The target is large ribosomal subunit protein eL30 from Euryarchaeota, part of the machinery that builds proteins; the chain shown may be one domain of it. The binder is an antibody Fv, a heavy chain (HC) paired with a light chain (LC), and residues are numbered sequentially along each chain. Nothing here has been measured: the structures and the binding outcomes are all computed.

Target sequence: MMDIGKSLRTAVKTGKVQFGSRQTLKSLKEREAELIILARNCPYNYRKEIEEKSEDVLIYPFDGSGKDLGILCGKPFIISSLSIADEGESDIIDLLSNSKR

Starting design: VH: EVQLQESGPSLVKPSQTLSLTCSVTGDSVTNNLWSWIRKFPGNKLEYMGYILLSGDTYYHPSLKSRISITRDTSKNQYYLQLNSVTTEDTATYYCASGFGIVWGAGTTVTVSS VL: DIVLTQSPATLSVTPGDSVSLSCRASQSISRDLHWYQQKSHESPRLLIKYANKLESGIPSRFSGSGSGTDFTLSINSVETEDFGMYFCQQSDYKPRTFGGGTKLEIK

Here is the predicted structure of the unmutated complex.
């Protein structure tokens, strides 16, 4: 598993990131999302809906729980999924796009 | 770049099972949602169903009793199985990434005696 | 199921003309309407997603507009490679459905 923590925290600080499955779905509906990260234990109904609404938006399945993802983002709450509309000063979108190769 | 190619029979008899394969290159079959779409004579397009990143499936309600979509990670392929076909299943069948981002070339299947 | 009605069924034009293709939904589908092109002997190609978002690699002479029930695909100055079938497709309701198509042909 790739360590994405530094790049992700930079995106949170300098970019546009939405936390949680409802905000992720809203970001998809509004076509703002460029990247989605799903925790391993994202609730089934949300995960399914996010996948079905993603169209061509990259989905990265994070190999950790929503608790782990929250910690990785520097947040005190569980993050079952998140969306990135703007990577800011991070390289997170390029980093995760290349990891598919 | 992602590329998709359908393969399978071009002629199937009524009541038999239609089986098609989509071979995927340029991406892992587990990294995306993958669809089967068909085009009937007369230019009517229909989403038959899709397989999610998780492996779960969705099927068009009219087909749910006789359709199956599966995948094989080791071969990087996904499959369509349509049971109990009739002449009304005559169509060009496409596999596609997502809901139509990249399409295969299509394969025409005729159902007749 | 959502019915998408495309009009006209056939549109005959001369290269250089500007055209508009209509897609009407049987009920509101917000902006969840996408446009595909299918040329003779080719697979469909996504042109526009979410009513007005041009897909990467698609010429800027293509544009889309609309929301709710009435949607339009516009081609500014039709080129010879643009002739073929155009389909709209909605994604607001399951199952996703396509319109019946508009054939764009040379006059």
């Amino acid at each position: 598993m790739m360590d994405i923590g530094k790049s992700l925290r930079t995106a949170v600080k300098t970019g546009k990131v939405q936390f949680g499955s409802r905000q992720t779905l809203k970001s998809l509906k509004e076509r703002e999302a460029e990247l989605i990260i799903l925790a391993r234990n994202c609730p089934y109904n949300y995960r399914k809906e996010i996948e079905e609404k993603s169209e061509d938006v990259l989905i990265y399945p994070f190999d950790g729980s929503g608790k782990d993802l929250g910690i990785l983002c520097g947040k005190p709450f569980i993050i079952s999924s998140l969306s990135i509309a703007d990577e800011g000063e991070s390289d997170i979108i390029d980093l995760l796009s290349n990891s598919k190769r | 770049e992602v590329q998709l190619q359908e393969s399978g029979p071009s002629l199937v008899k009524p009541s038999q099972t239609l089986s098609l394969t989509c071979s995927v290159t340029g991406d892992s079959v587990t990294n995306n949602l993958w669809s089967w779409i068909r085009k009937f004579p007369g230019n009517k397009l229909e989403y038959m169903g899709y397989i999610l990143l998780s492996g779960d499936t969705y099927y068009h309600p009219s087909l749910k009793s006789r359709i199956s979509i599966t995948r094989d990670t080791s071969k990087n392929q996904y499959y369509l199985q349509l049971n109990s076909v009739t002449t009304e299943d005559t169509a060009t069948y496409y596999c596609a990434s997502g809901f139509g981002i990249v399409w295969g070339a299509g394969t025409t299947v005729t159902v007749s005696s | 199921d959502i019915v998408l009605t495309q009009s006209p069924a056939t549109l005959s034009v001369t290269p250089g003309d500007s055209v508009s293709l209509s897609c009407r939904a049987s009920q509101s589908i917000s902006r969840d309407l996408h446009w595909y092109q299918q040329k003779s002997h080719e697979s469909p190609r996504l042109l526009i997603k979410y009513a007005n978002k041009l897909e990467s690699g698609i010429p800027s002479r293509f544009s889309g507009s609309g929301s709710g029930t009435d949607f339009t695909l516009s081609i500014n100055s039709v080129e010879t490679e643009d002739f073929g079938m155009y389909f709209c497709q909605q994604s607001d309701y399951k199952p996703r459905t396509f319109g019946g198509g508009t054939k764009l042909e040379i006059k």

The modelled site on the target is crowded with charge. Its helices offer lysines K29, K48, K53 and K100 alongside acids E51 and E52, while R31, E55 and D56 sit in loops. I59, on a strand, is a rare greasy spot.

The starting design lays both chains across this surface. From HC CDR2, Y50 hydrogen-bonds to target E52, L52 rests on K48 and E51, L53 covers E51 and I59, and D56 hydrogen-bonds to Y44. HC CDR3 adds F99 against E52 and I101 against D56. The light chain works mostly through charge: D32 pairs with target K29, K49 with D56, K94 with E52 and R96 with E55. LC Y50 lies against R31 and E55.

Each variant below changes one residue in the best design so far. Before reading on in each case, try to guess the result.

## Variant 1: LC H to Y at position 34

H34 sits in LC CDR1 and makes only marginal contact with target E55. The swap exchanges one aromatic ring for a larger one carrying a hydroxyl.

The verdict on H to Y at position 34 is unchanged binding, as far as the model can predict, so the starting design remains the reference. Y34 also just grazes E55. With so little contact either way, this position probably has little influence.

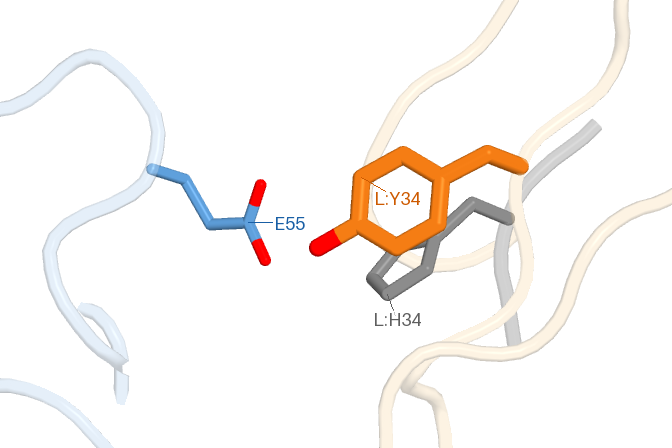
Close-up of LC H to Y at position 34, with the old side chain in gray, the new one in orange and target residue E55 in blue. The close-ups each come from a single predicted structure, whose polar contacts are dashed; some don't hold up in repeat predictions, and the text doesn't count them.

## Variant 2: HC T to K at position 57

T57 lies in HC CDR2 but has no steady contact with the target. Lysine brings a long, positively charged side chain.

The target bound by this variant is predicted to associate as readily as with the best design so far, which stays as it was. K57 finds no steady partner either. Elsewhere, LC K53 gains a hydrogen bond to the backbone of target R31, without a visible benefit. A charge that reaches no partner likely adds little.

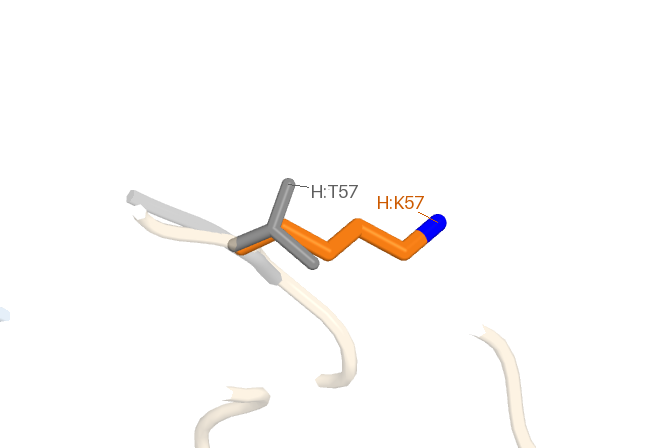
Close-up of HC T to K at position 57, where no target residue is close enough to be drawn.

## Variant 3: HC G to P at position 98

G98 is in HC CDR3, next to F99, and has no steady target contact. The swap gives a residue with no side chain a compact, nonpolar ring.

Assuming the binder acquires G to P at position 98, the complex is predicted to be more stable, and the swap is carried forward. P98 now rests against target E55. In HC CDR2, L52 extends its contact to E52, and S54 hydrogen-bonds to E51 through both backbone and side chain. F99 loses its contact with E52, while LC E55 no longer crowds the like-charged target D56. The added nonpolar surface probably helps, though the changes nearby may contribute too.

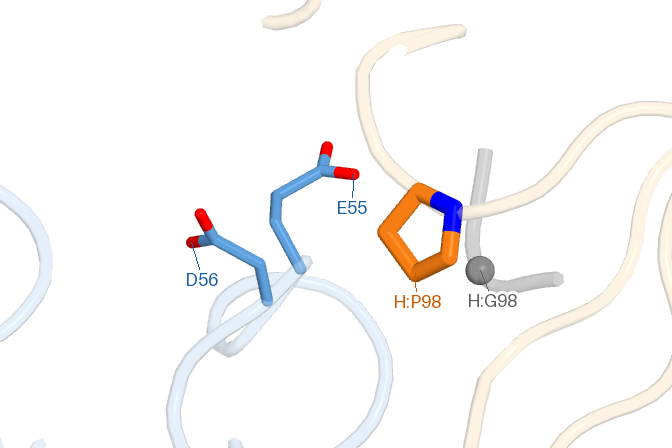
Close-up of HC G to P at position 98, with target residues E55 and D56.

## Variant 4: LC D to P at position 92

D92, in LC CDR3, forms salt bridges with target K29 and K53. Proline removes the charge and stiffens the chain.

If D to P at position 92 is tested, it should come out far behind the best design so far, according to the prediction, so it is set aside. P92 still rests against K53, and LC S91 gains a hydrogen bond to target E55, but neither makes up the deficit. Proline's rigidity is a likely culprit; this swap alone cannot show how much the lost charge matters.

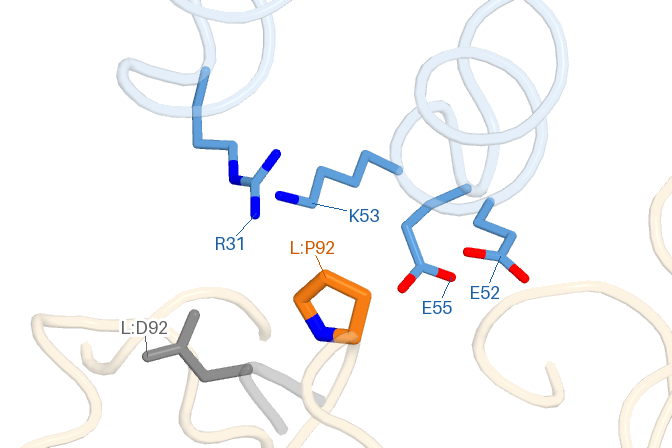
Close-up of LC D to P at position 92, with the old binder laid onto the new pose and target residues R31, E52, K53 and E55.

## Variant 5: LC R to V at position 31

R31 of LC CDR1 sits near the target's own R31, placing two positive charges close together. Valine is smaller, nonpolar and uncharged.

What is modelled in this case is R to V at position 31, and it appears to leave predicted binding unaffected. The best design so far does not change. V31 has no steady contact with the target. The swap removes a repulsion but puts nothing in its place, and the original clash was perhaps mild.

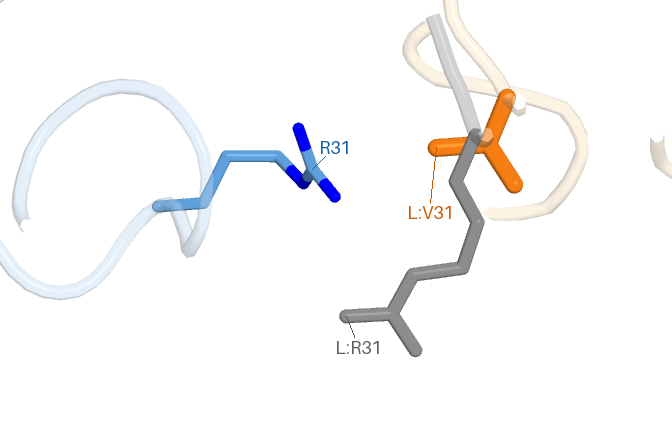
Close-up of LC R to V at position 31, with target residue R31.

## Variant 6: HC L to H at position 53

L53, in HC CDR2, lies against target E51 and I59, one acidic neighbour and one greasy one. Histidine swaps a purely nonpolar side chain for a polar aromatic ring.

The verdict on L to H at position 53 is improved binding, by prediction, and the swap joins the best design so far. H53 touches the same two residues, so the contacts alone do not explain the gain. One plausible reading is that a polar ring is better suited than leucine to a place beside a glutamate.

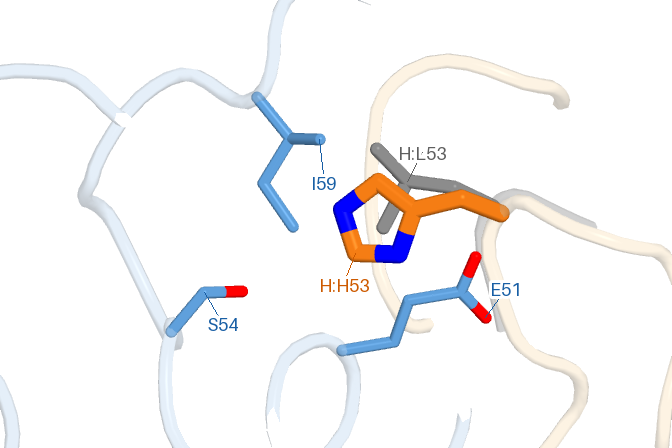
Close-up of HC L to H at position 53, with target residues E51, S54 and I59.

## Variant 7: HC T to N at position 57

This returns to the edge of HC CDR2, where T57 now brushes target K48. Asparagine is similar in size but carries an amide.

The target bound by the N57 variant is expected to associate as readily as before, and the best design so far is kept. The backbone of N57 gains a hydrogen bond to K48. That bond does not involve the new side chain, and it seems to add too little to register.

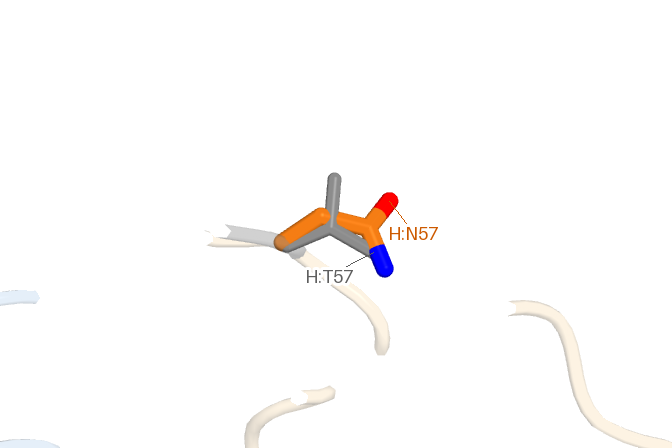
Close-up of HC T to N at position 57, where no target residue is close enough to be drawn.

## Variant 8: LC D to E at position 92

In the best design so far, D92 of LC CDR3 forms a salt bridge with target K29. Glutamate keeps the negative charge on a longer side chain.

Assuming the binder acquires D to E at position 92, the complex is predicted to be as stable as before, so D92 stays. The salt bridge to K29 gives way to a hydrogen bond from the backbone of E92 to target K53. One contact may simply offset the other.

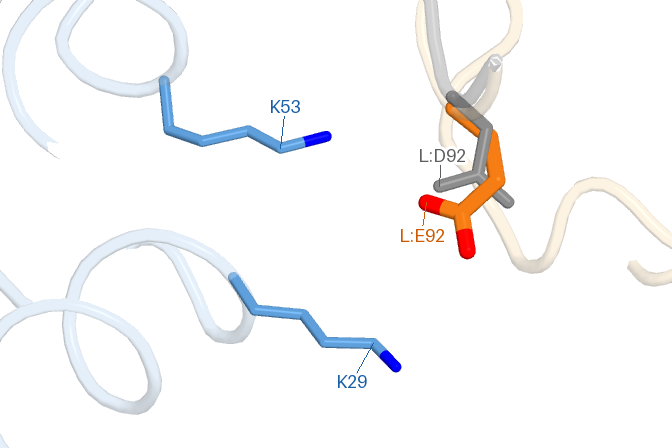
Close-up of LC D to E at position 92, with target residues K29 and K53.

## Variant 9: HC L to D at position 52

L52 sits in the middle of HC CDR2 and covers target K48, E51 and E52. Aspartate is shorter and negatively charged.

If L to D at position 52 is tested, the prediction is that it should come out far behind the best design so far, which is left unchanged. The model cannot settle on a trustworthy arrangement for this complex, so the new contacts cannot be read. Losing a nonpolar side chain and placing an acid near two glutamates would both be expected to hurt.

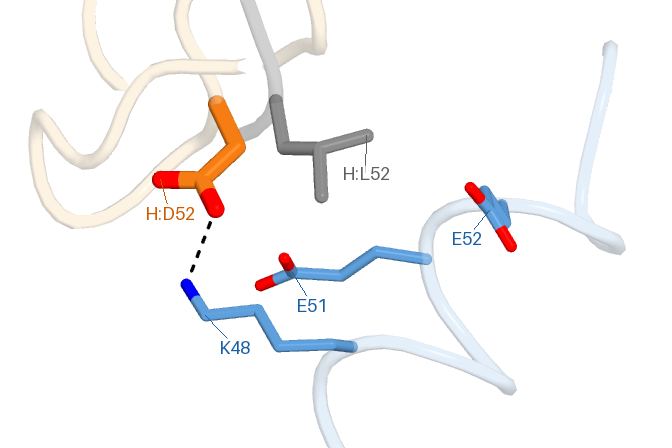
Close-up of HC L to D at position 52, with target residues K48, E51 and E52.

## Variant 10: HC P to D at position 98

P98, in HC CDR3, rests against target E55. Aspartate replaces its nonpolar ring with a negative charge.

What is modelled here is P to D at position 98, and it appears to impair predicted binding severely; P98 is retained. D98 does hydrogen-bond to the backbone of E55, but its neighbours rearrange. F99 leaves target D56, LC K49 trades its salt bridge with D56 for one with E55, and LC R96 loses its own with E55. An acid set among the target's acids is the probable problem.

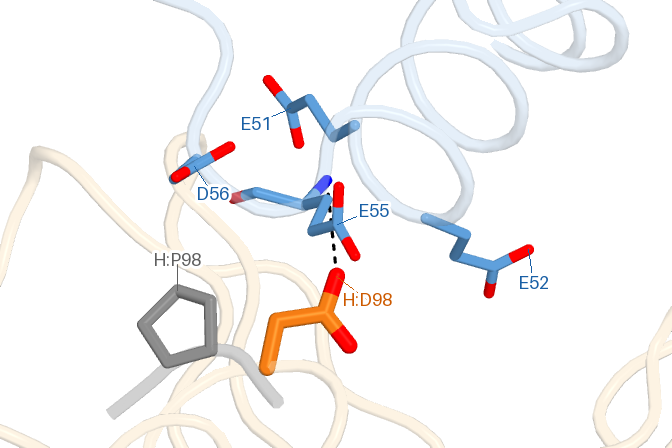
Close-up of HC P to D at position 98, with target residues E51, E52, E55 and D56.

## Variant 11: LC Y to M at position 50

Y50, in LC CDR2, lies against target R31. Methionine trades the aromatic ring and hydroxyl for a flexible, nonpolar chain.

The verdict on Y to M at position 50 is improved binding, again a prediction, and the swap is carried forward. M50 keeps the contact with R31, so the listed contacts do not account for the gain. A flexible side chain may simply settle better against the long arginine.

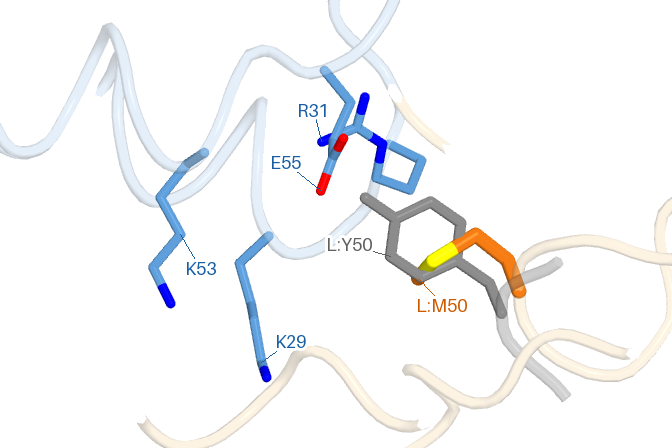
Close-up of LC Y to M at position 50, with target residues K29, R31, K53 and E55.

## Variant 12: HC S to G at position 54

S54, in HC CDR2, hydrogen-bonds to target E51 through both its backbone and its side chain. Glycine can keep only the first.

The target bound by the G54 variant is predicted to associate as readily as with the best design so far, which stays in place. The backbone hydrogen bond to E51 survives and the side-chain one is gone. The backbone bond may be the more important of the two.

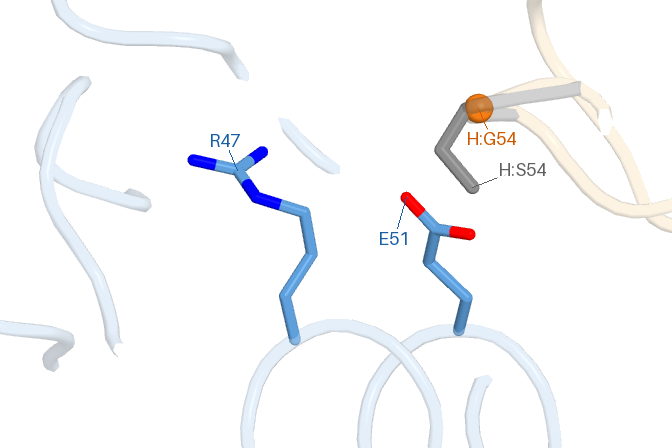
Close-up of HC S to G at position 54, with target residues R47 and E51.

## Variant 13: HC L to I at position 52

L52 again covers target K48, E51 and E52. Isoleucine is equally greasy and equal in size, but branches closer to the backbone.

Assuming the binder acquires L to I at position 52, the complex is predicted to be much less stable, so L52 remains. I52 keeps E51 and E52 but loses K48, and H53 loses I59. HC N32 gains hydrogen bonds to target S54 and the backbone of E55, yet these do not compensate. Since size and polarity barely change, the shape of leucine is probably what matters.

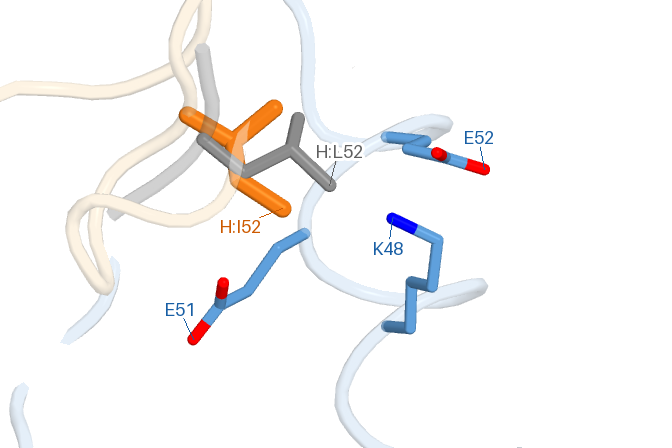
Close-up of HC L to I at position 52, with target residues K48, E51 and E52.

## Variant 14: HC H to L at position 53

H53, in HC CDR2, lies against target E51 and I59. This swap restores the leucine of the starting design, now alongside M50 in the light chain.

If H to L at position 53 is tested, it should come out behind the best design so far, the model predicts, and H53 is kept. L53 touches the same two residues, so the contacts again fail to explain the difference. The result agrees with the earlier exchange here and fits a preference for a polar ring near E51.

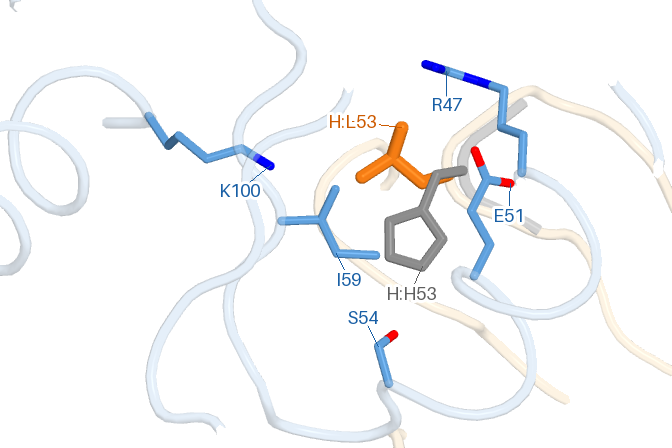
Close-up of HC H to L at position 53, with target residues R47, E51, S54, I59 and K100.

## Variant 15: LC D to N at position 92

D92, in LC CDR3, forms a salt bridge with target K29. Asparagine is nearly the same size but has no charge.

What is modelled in this case is D to N at position 92, and it appears to leave predicted binding unaffected. The best design so far stands. N92 loses the salt bridge and only grazes target K53. The charge at this position is evidently not critical in the model.

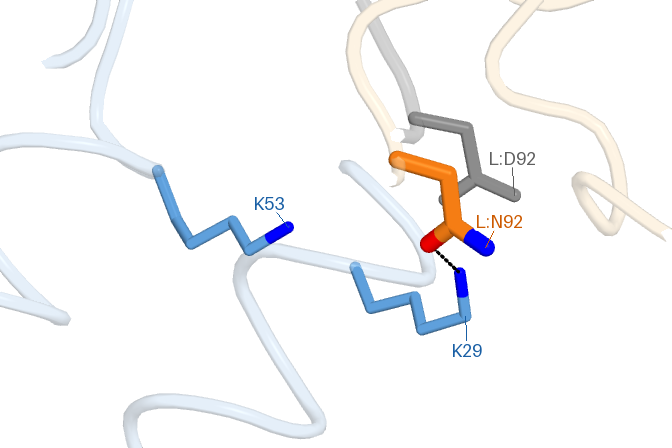
Close-up of LC D to N at position 92, with target residues K29 and K53.

## The best design overall

The best design carries three swaps from the start: G to P at HC position 98, L to H at HC position 53, and Y to M at LC position 50. Together they are predicted to bind far better than the starting design.

Final design: VH: EVQLQESGPSLVKPSQTLSLTCSVTGDSVTNNLWSWIRKFPGNKLEYMGYILHSGDTYYHPSLKSRISITRDTSKNQYYLQLNSVTTEDTATYYCASPFGIVWGAGTTVTVSS VL: DIVLTQSPATLSVTPGDSVSLSCRASQSISRDLHWYQQKSHESPRLLIKMANKLESGIPSRFSGSGSGTDFTLSINSVETEDFGMYFCQQSDYKPRTFGGGTKLEIK

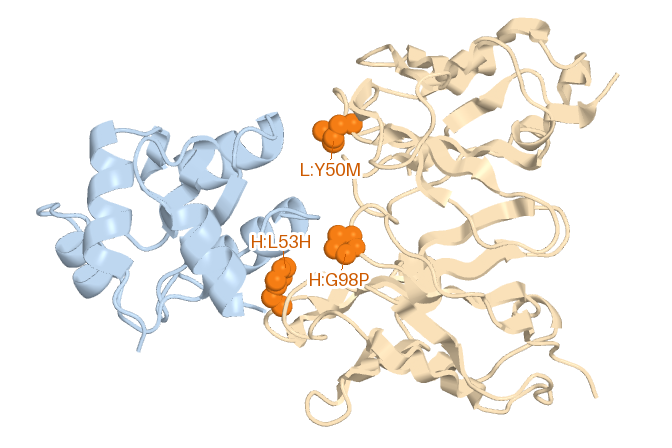
The whole final complex, with the target in pale blue, the binder in pale orange, and the side chains that differ from the start shown as orange spheres.

## What this target wants from a binder

The predictions favor a heavy chain that fits closely over the target's E51, E52 and E55. HC position 52 is the most demanding one tested: it wants leucine, and both an acid and a differently branched greasy residue fail there. Position 53 favors histidine over leucine, a preference seen in both directions. Position 98 favors proline over glycine, and aspartate is a poor choice beside so many acids.

On the light chain, position 50 favors methionine over tyrosine against target R31. Position 92 accepts aspartate, glutamate or asparagine, but not proline, which points to backbone freedom more than charge. The pairings of LC D32 with K29, K49 with D56, K94 with E52 and R96 with E55 suit this charged surface, though no swap tested them directly.

Some positions look forgiving: HC 57, LC 31 and LC 34 tolerated the changes tried, and HC 54 managed without its side chain. A new contact at the rim is no promise of tighter predicted binding. The predictions favor protecting the close-fitting centre, matching charges with their opposites, and keeping acids away from the target's own.